Minibinder designs against a DUF1795 domain-containing protein

The target is a DUF1795 domain-containing protein from the Terrabacteria group.

Target sequence: MGIPPTWRAIDMDPQTMNAAFKTMVDQNPTFGQAYSLEQLQTLIQQGIKVIAFDFGTPGRGLLTNLNVLHQALPSEMTADVFAQLASSQVEVQLKTNAPKVESARIGDLDGRRIRYEFPIQTANGQLNASFFQYVALKGKDAFVITFTTRTEDAETYRSTFDQIAANFSLQP

Starting binder sequence: SEEEKKEKELRKAANRLIIVKLLMLVPKPSKELKKVIDEFDAITPNDSFEKLDRVAKEFLKKFREDMAN

Here is the predicted structure of the unmutated complex.
């Protein structure tokens, strides 16, 4: 995965993850305030394949981050169909307008991107988070790359998120 | 029917997606939300759509309560 040099991926190996997490917390107090080992373990159990954080994040309250969720679907479908479902879900479940579904390159795949905002509570108070979700289908395998950043940083990161997604290599 | 099974599996995938993305935002859940997260963590691919749908609705309810504090 071609990510910029200020980004660090979490060691997802169950045998070494606890020690790696503790080291990251010891070296990065903001990380320890924002994330817990238990939270990350649940994400891995549920299909997250990659978690990475940008330690060059320009502000406080939220480390800009990405994760990649893999799910096997019951049948092949287009990225557009799955992204429309995800967009409708944001509208219904987060009680906001459905995000526009836009075309996006995800590695060699013709994918889709949705973008929306949501207020969150952090150790440093409430802030608005912006989510950029890049949806790709490879046969029955759905991959969703979710970037999260502070809303005030979203335009700063937009090109970077597009570039990371476009250079992504997806494995079943 | 086969069509209904596929639709329910697709909706399960969508419900999992929303929980996963919001879970990144809750390092220290309340006791109430934690119980729902534990139930979500125990869900397997063989569990019914109805179970995941219920867990997703409860997760969102408790998540919103946590965010209000």
């Amino acid at each position: 995965m071609g990510i910029p040099p200020t980004w660090r991926a979490i060691d997802m190996d169950p045998q070494t993850m606890n020690a790696a997490f503790k080291t990251m917390v010891d070296q990065n107090p903001t990380f320890g305030q924002a994330y817990s080992l238990e939270q990350l373990q649940t994400l891995i159990q549920q299909g997250i394949k990659v978690i990475a954080f940008d330690f060059g994040t320009p502000g406080r309250g939220l480390l800009t981050n990405l994760n990649v969720l893999h799910q096997a679907l019951p049948s092949e479908m287009t990225a557009d169909v799955f992204a429309q479902l995800a967009s409708s879900q944001v509208e219904v479940q987060l009680k906001t307008n459905a995000p526009k579904v836009e075309s996006a390159r995800i590695g060699d795949l013709d994918g889709r991107r949705i973008r929306y905002e949501f207020p969150i509570q952090t150790a440093n108070g409430q802030l608005n988070a912006s989510f950029f979700q890049y949806v790709a289908l490879k046969g029955k395998d759905a991959f969703v790359i979710t970037f999260t950043t502070r809303t005030e940083d979203a335009e700063t990161y937009r090109s970077t998120f597009d570039q990371i997604a476009a250079n992504f290599s997806l494995q079943p | 029917s086969e069509e209904e099974k596929k639709e329910k599996e697709l909706r399960k995938a969508a419900n999992r997606l929303i929980i996963v993305k919001l879970l990144m935002l809750v390092p220290k859940p309340s006791k109430e939300l934690k119980k729902v997260i534990d139930e979500f963590d125990a869900i397997t691919p063989n569990d019914s759509f109805e179970k995941l749908d219920r867990v997703a609705k409860e997760f969102l309810k408790k998540f919103r309560e946590d965010m209000a504090n």

All structures and binding effects described here are computational predictions, with no experimental measurements behind them.

1. The starting binder is the initial reference, and the first design applies Ile18Lys to it. Ile18, in the binder's first helix, packs against target Gln89, Gln93 and Leu94. The edit is predicted to weaken binding greatly and is not kept. The variant has no reliably modelled pose, so its contacts cannot be read. A likely cause is the cost of burying a charge where a nonpolar side chain meets Leu94.

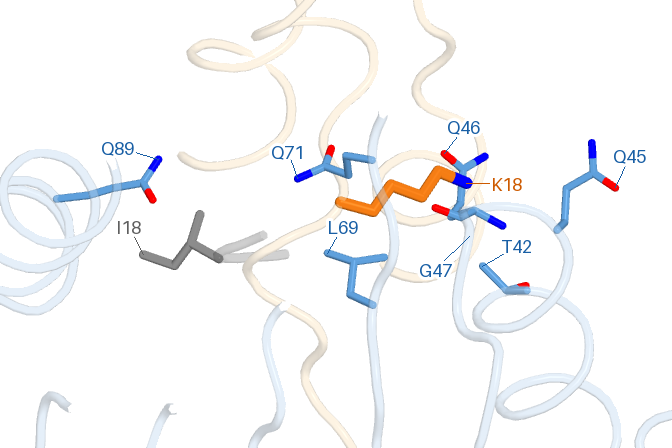
Ile18Lys, laid onto the earlier design's pose near target Gln46, Gln71 and Gln89, with the old side chain gray, the new one orange and target residues blue. Throughout, dashed lines are the polar contacts of just the one model drawn; some don't hold up in repeat predictions, and the text doesn't count them.

2. Met24Gln changes a first-helix residue that rests on target Tyr35, Leu43 and Phe53 and hydrogen-bonds to Gln39 through its backbone. The design scores below the reference in predicted binding and is dropped. Gln24 forms hydrogen bonds to target Asn65, Asn67 and Thr148 but leaves both aromatic rings. The polar bonds apparently fail to repay the lost nonpolar packing.

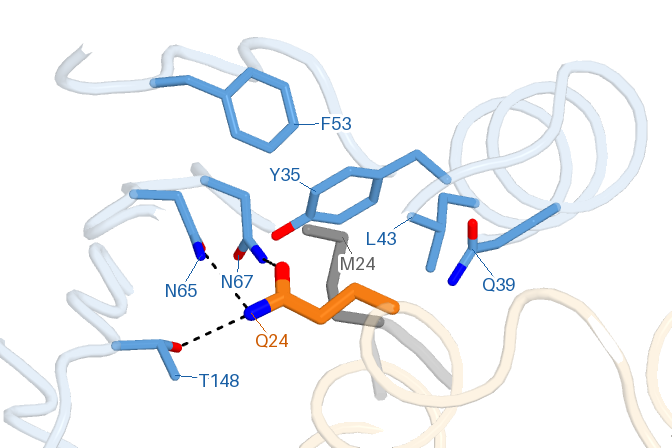
Met24Gln with target Tyr35, Leu43, Phe53, Asn65, Asn67 and Thr148.

3. Val20Ile adds a carbon to a first-helix side chain touching target Leu43 and Ile48. Predicted binding is essentially unchanged, and the reference stands. Ile20 keeps Ile48 and reaches Gln46 and Leu69 while losing Leu43, which looks like an even trade.

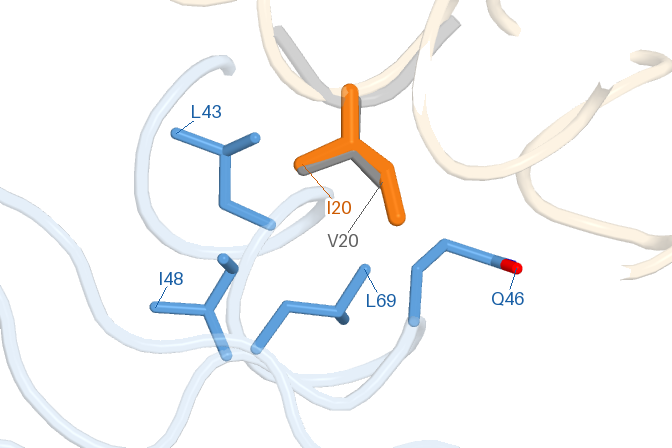
Val20Ile with target Leu43, Gln46, Ile48 and Leu69.

4. Val20Met puts a longer, more flexible side chain in place of the same valine beside target Leu43 and Ile48. It comes out level in the prediction and is not adopted. Met20 holds both contacts and adds Gln46 and Leu69, while binder Leu17 loses Leu69. The site seems to accept several nonpolar shapes without rewarding extra size.

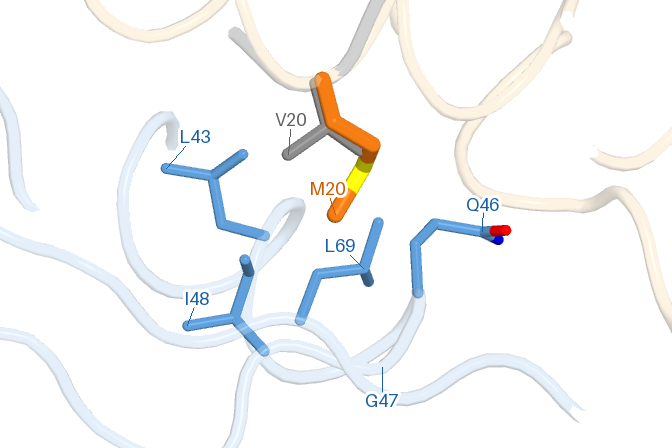
Val20Met with target Leu43, Gln46, Ile48 and Leu69.

5. Leu23Arg replaces a leucine late in the first helix that packs on target Thr42 and Leu43, with a backbone hydrogen bond to Gln39. Predicted binding is reduced, so the leucine stays. Arg23 hydrogen-bonds to Thr42 and still touches Leu43, but the Gln39 bond disappears. A long, charged side chain probably fits this target helix less snugly than leucine does.

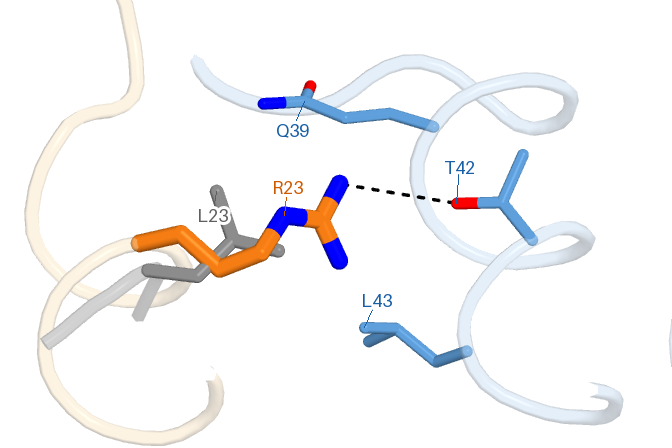
Leu23Arg with target Gln39, Thr42 and Leu43.

6. Asn15Tyr alters a first-helix residue whose contact is a hydrogen bond to target Gln89. The edit is predicted to strengthen binding greatly, and this design becomes the reference. Tyr15 packs against both Gln89 and Gln93 and hydrogen-bonds to Gln93. Tyrosine likely suits these glutamines because it offers a broad ring to lie against while retaining a polar group.

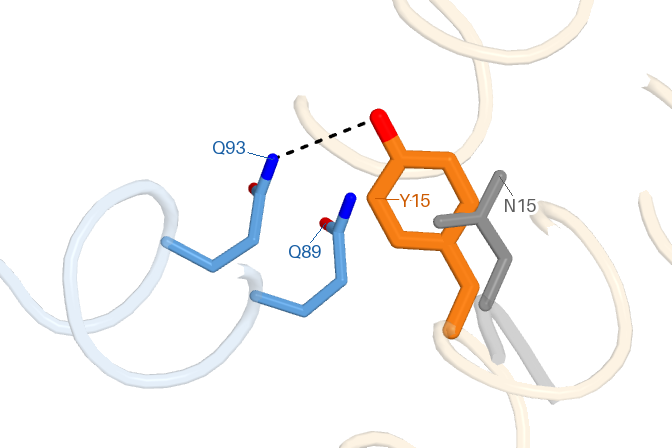
Asn15Tyr with target Gln89 and Gln93.

7. Leu25Trp enlarges the residue at the end of the binder's first helix, which touches target Ile120 in the new reference. The design scores about the same in predicted binding and is set aside. Trp25 also reaches Leu62, Thr122, Leu127 and Ala129, but binder Val26 and Pro29 lose target Gln39, and binder Lys34 loses Glu38. These losses may offset the wider packing.

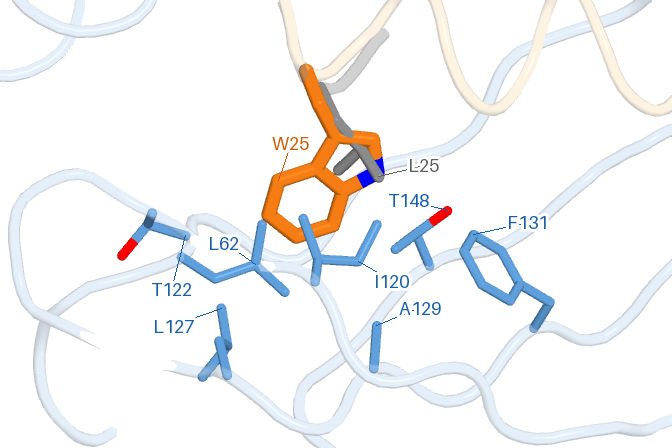
Leu25Trp with target Leu62, Ile120, Thr122, Leu127 and Ala129.

8. Ala14Trp substitutes a large ring for a first-helix methyl group lying against target Leu85. It comes out behind in the prediction and is discarded. Trp14 touches Phe82, Leu85 and Gln89, yet binder Leu10 loses Phe82 and Leu85, and binder Ala13 loses Phe82. The ring seems to displace its neighbours where the two helices already sit close.

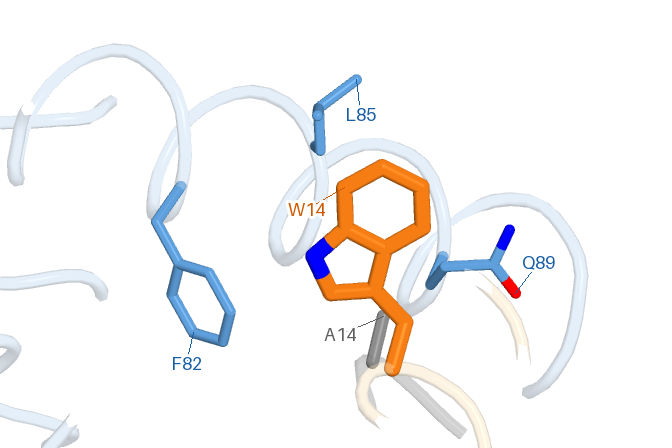
Ala14Trp with target Phe82, Leu85 and Gln89.

9. Phe63His changes a third-helix residue that packs on target Phe118. There is no clear shift in predicted binding, and Phe63 is retained. His63 makes no lasting contact with the target, while binder Leu17 and Ile18 pick up Ala86 and Val90. The ring contact at 63 thus appears either minor or easily compensated.

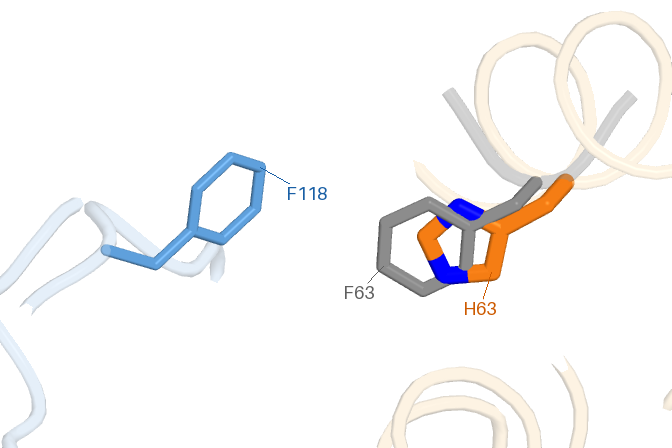
Phe63His with target Phe118.

10. Ala56Phe edits a third-helix position that has no consistent contact with the target. Predicted binding is improved, and the design, now carrying Asn15Tyr/Ala56Phe, becomes the reference. Phe56 packs against target Gln93, which binder Tyr15 also touches. The added surface may help, although contacts also shift along the first helix, so the gain need not come from the ring directly.

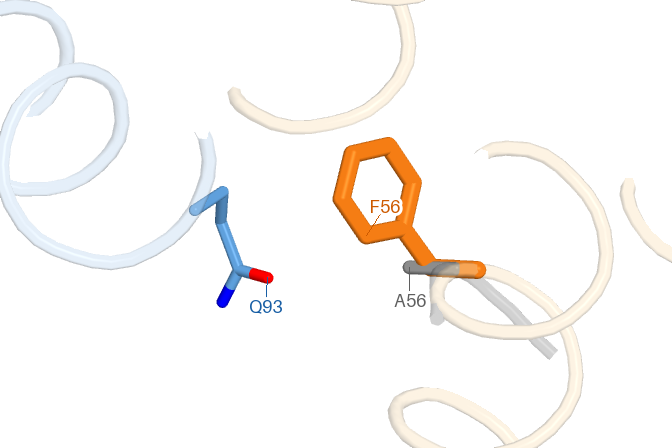
Ala56Phe with target Gln93.

11. Lys21Ala shortens a first-helix side chain that hydrogen-bonds to target Tyr116 and Gln133 and packs on both, as well as on Phe131. The design scores above the reference in predicted binding and takes its place, carrying Asn15Tyr/Lys21Ala/Ala56Phe. Ala21 touches only Phe131. Plausibly, burying the lysine's charge against these strands, with no acidic partner, costs more than its hydrogen bonds return.

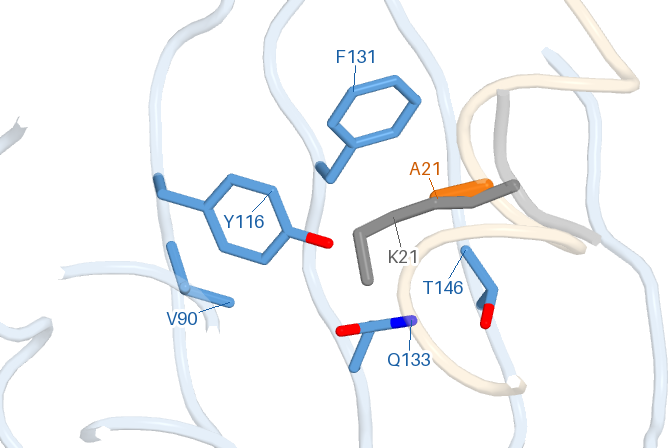
Lys21Ala with target Tyr116, Phe131 and Gln133.

12. Met24Tyr revisits the binder's methionine, which now packs on target Leu43, Phe53 and Asn65 and keeps its backbone bond to Gln39. This edit is predicted to weaken binding and is left out. Tyr24 preserves those contacts, adds Ile51 and Asn67, and hydrogen-bonds to the Leu66 backbone, but binder Val20 loses its backbone bond to Asn67. As with glutamine, new hydrogen bonds bring no benefit, suggesting that the pocket prefers a flexible, nonpolar occupant.

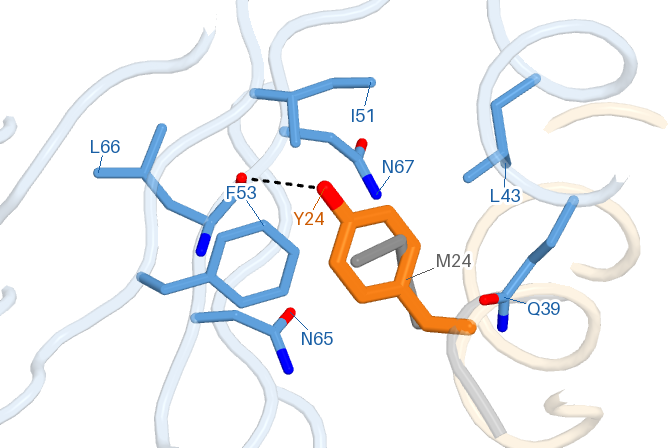
Met24Tyr with target Leu43, Ile51, Phe53, Asn65, Leu66 and Asn67.

13. Leu22Phe makes an aromatic of a first-helix residue touching target Phe118 and Phe131. The prediction puts it on a par with the reference, which is kept. Phe22 adds Leu94, but binder Ile18 loses Leu94 and Gln89, and binder Leu25 loses Phe118. The packing seems to be redistributed among neighbours with little net gain.

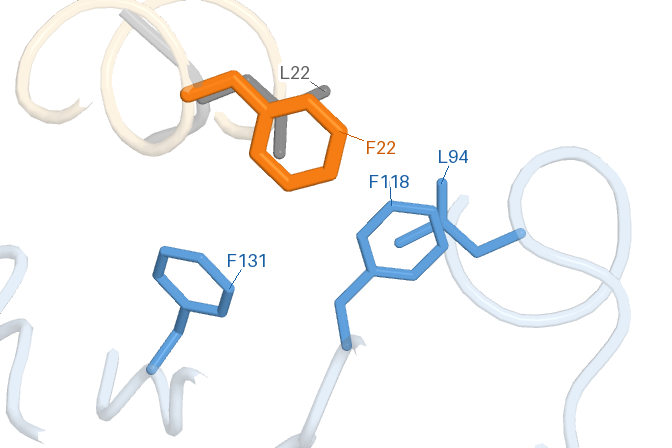
Leu22Phe with target Leu94, Phe118 and Phe131.

14. Asp38Asn removes the charge from a second-helix residue that hydrogen-bonds to target Gln45. Predicted binding holds steady, and the edit is not carried forward. Asn38 bonds to the same glutamine, so this neutral partner apparently needs only a polar group.

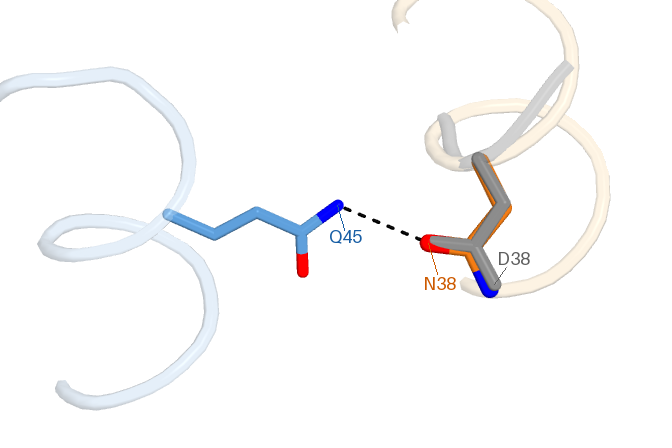
Asp38Asn with target Gln45.

15. Met67Ile lies near the end of the binder's third helix, where the methionine packs on target Ile120 and shares a backbone hydrogen bond with Ala123. The design scores neither above nor below the reference in predicted binding, and Met67 remains. Ile67 gives up both contacts for Phe118, while binder Leu25 picks up Ile120. This edge of the interface appears able to rearrange at little cost.

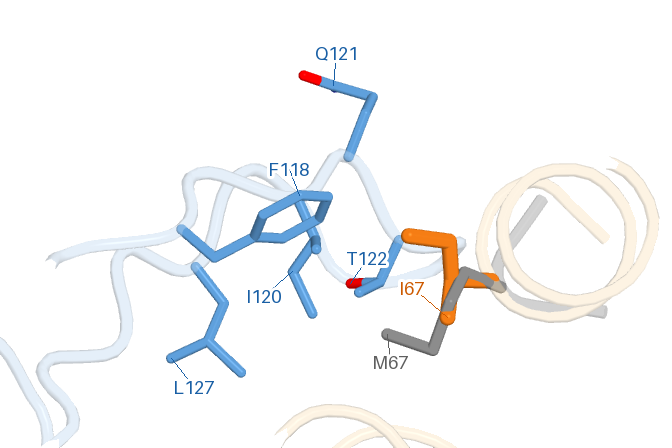
Met67Ile with target Phe118, Ile120, Gln121 and Thr122.

16. Leu25Phe returns to binder position 25, where leucine now contacts target Leu62, Phe118, Leu127, Ala129 and Phe131. Predicted binding is about the same, leaving the reference in place. Phe25 exchanges Phe118 for Ile120 and Thr148, while binder Lys28 and Pro29 lose target Ser36 and Gln39. As with tryptophan, the larger side chain seems to fit at some expense to the loop that follows it.

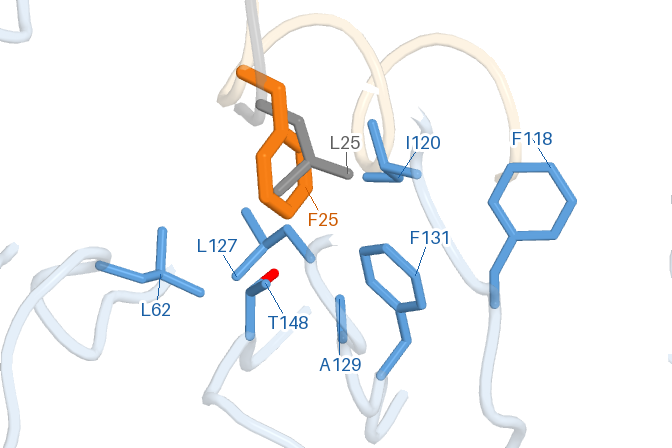
Leu25Phe with target Leu62, Phe118, Ile120, Leu127, Phe131 and Thr148.

17. Phe56Ala undoes the earlier third-helix edit, removing the ring that packs on target Gln93. It comes out even in the prediction, so the reference keeps Phe56. Ala56 only grazes Gln93, and binder Leu60 gains Leu94. The benefit seen in design 10 may be modest or may depend on Lys21 still being present; the contacts do not settle which.

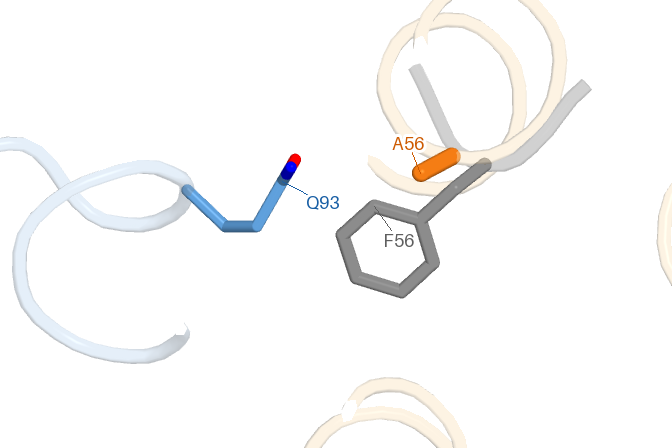
Phe56Ala with target Gln93.

The best design overall is design 11, Asn15Tyr/Lys21Ala/Ala56Phe. It has a confidently modelled interface and is predicted to bind far more strongly than the starting binder.

Final binder sequence: SEEEKKEKELRKAAYRLIIVALLMLVPKPSKELKKVIDEFDAITPNDSFEKLDRVFKEFLKKFREDMAN

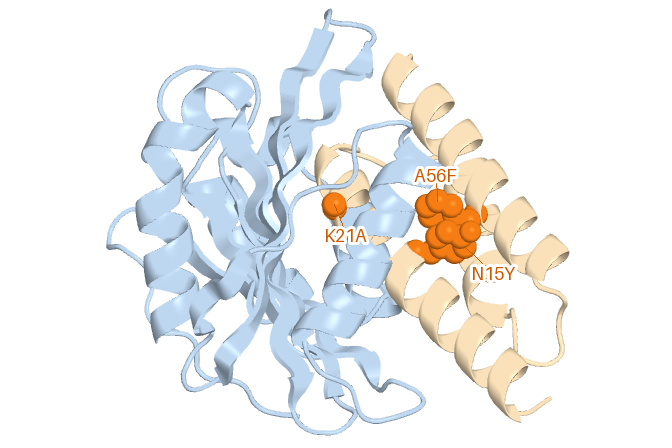
The whole final complex, with the target pale blue, the binder pale orange and the side chains that differ from the start as orange spheres.

Against this target, the predictions favor an interface carried by a largely nonpolar face of the binder's first helix. They support Ile18 against target Val90 and Leu94, Leu23 against Leu43, and flexible Met24 against Leu43 and Phe53. The largest predicted gain comes from tyrosine at binder position 15, which combines packing on target Gln89 and Gln93 with a hydrogen bond. Small side chains are favored at binder position 14, beside target Leu85, and at 21, beside Phe131.

Binder positions 20, 22 and 25 accept the larger nonpolar residues tried, with no predicted advantage. The other helices appear more forgiving: position 38 takes either aspartate or asparagine opposite target Gln45, positions 63 and 67 tolerate the edits tried, and phenylalanine at 56 helps in one background but is dispensable in the final one.

The predictions argue against a positive charge at binder positions 18, 21 and 23, tryptophan at 14, and glutamine or tyrosine at 24. Extra contacts or hydrogen bonds alone are a poor guide, since they often come with buried polar groups or with lost contacts for neighbouring residues.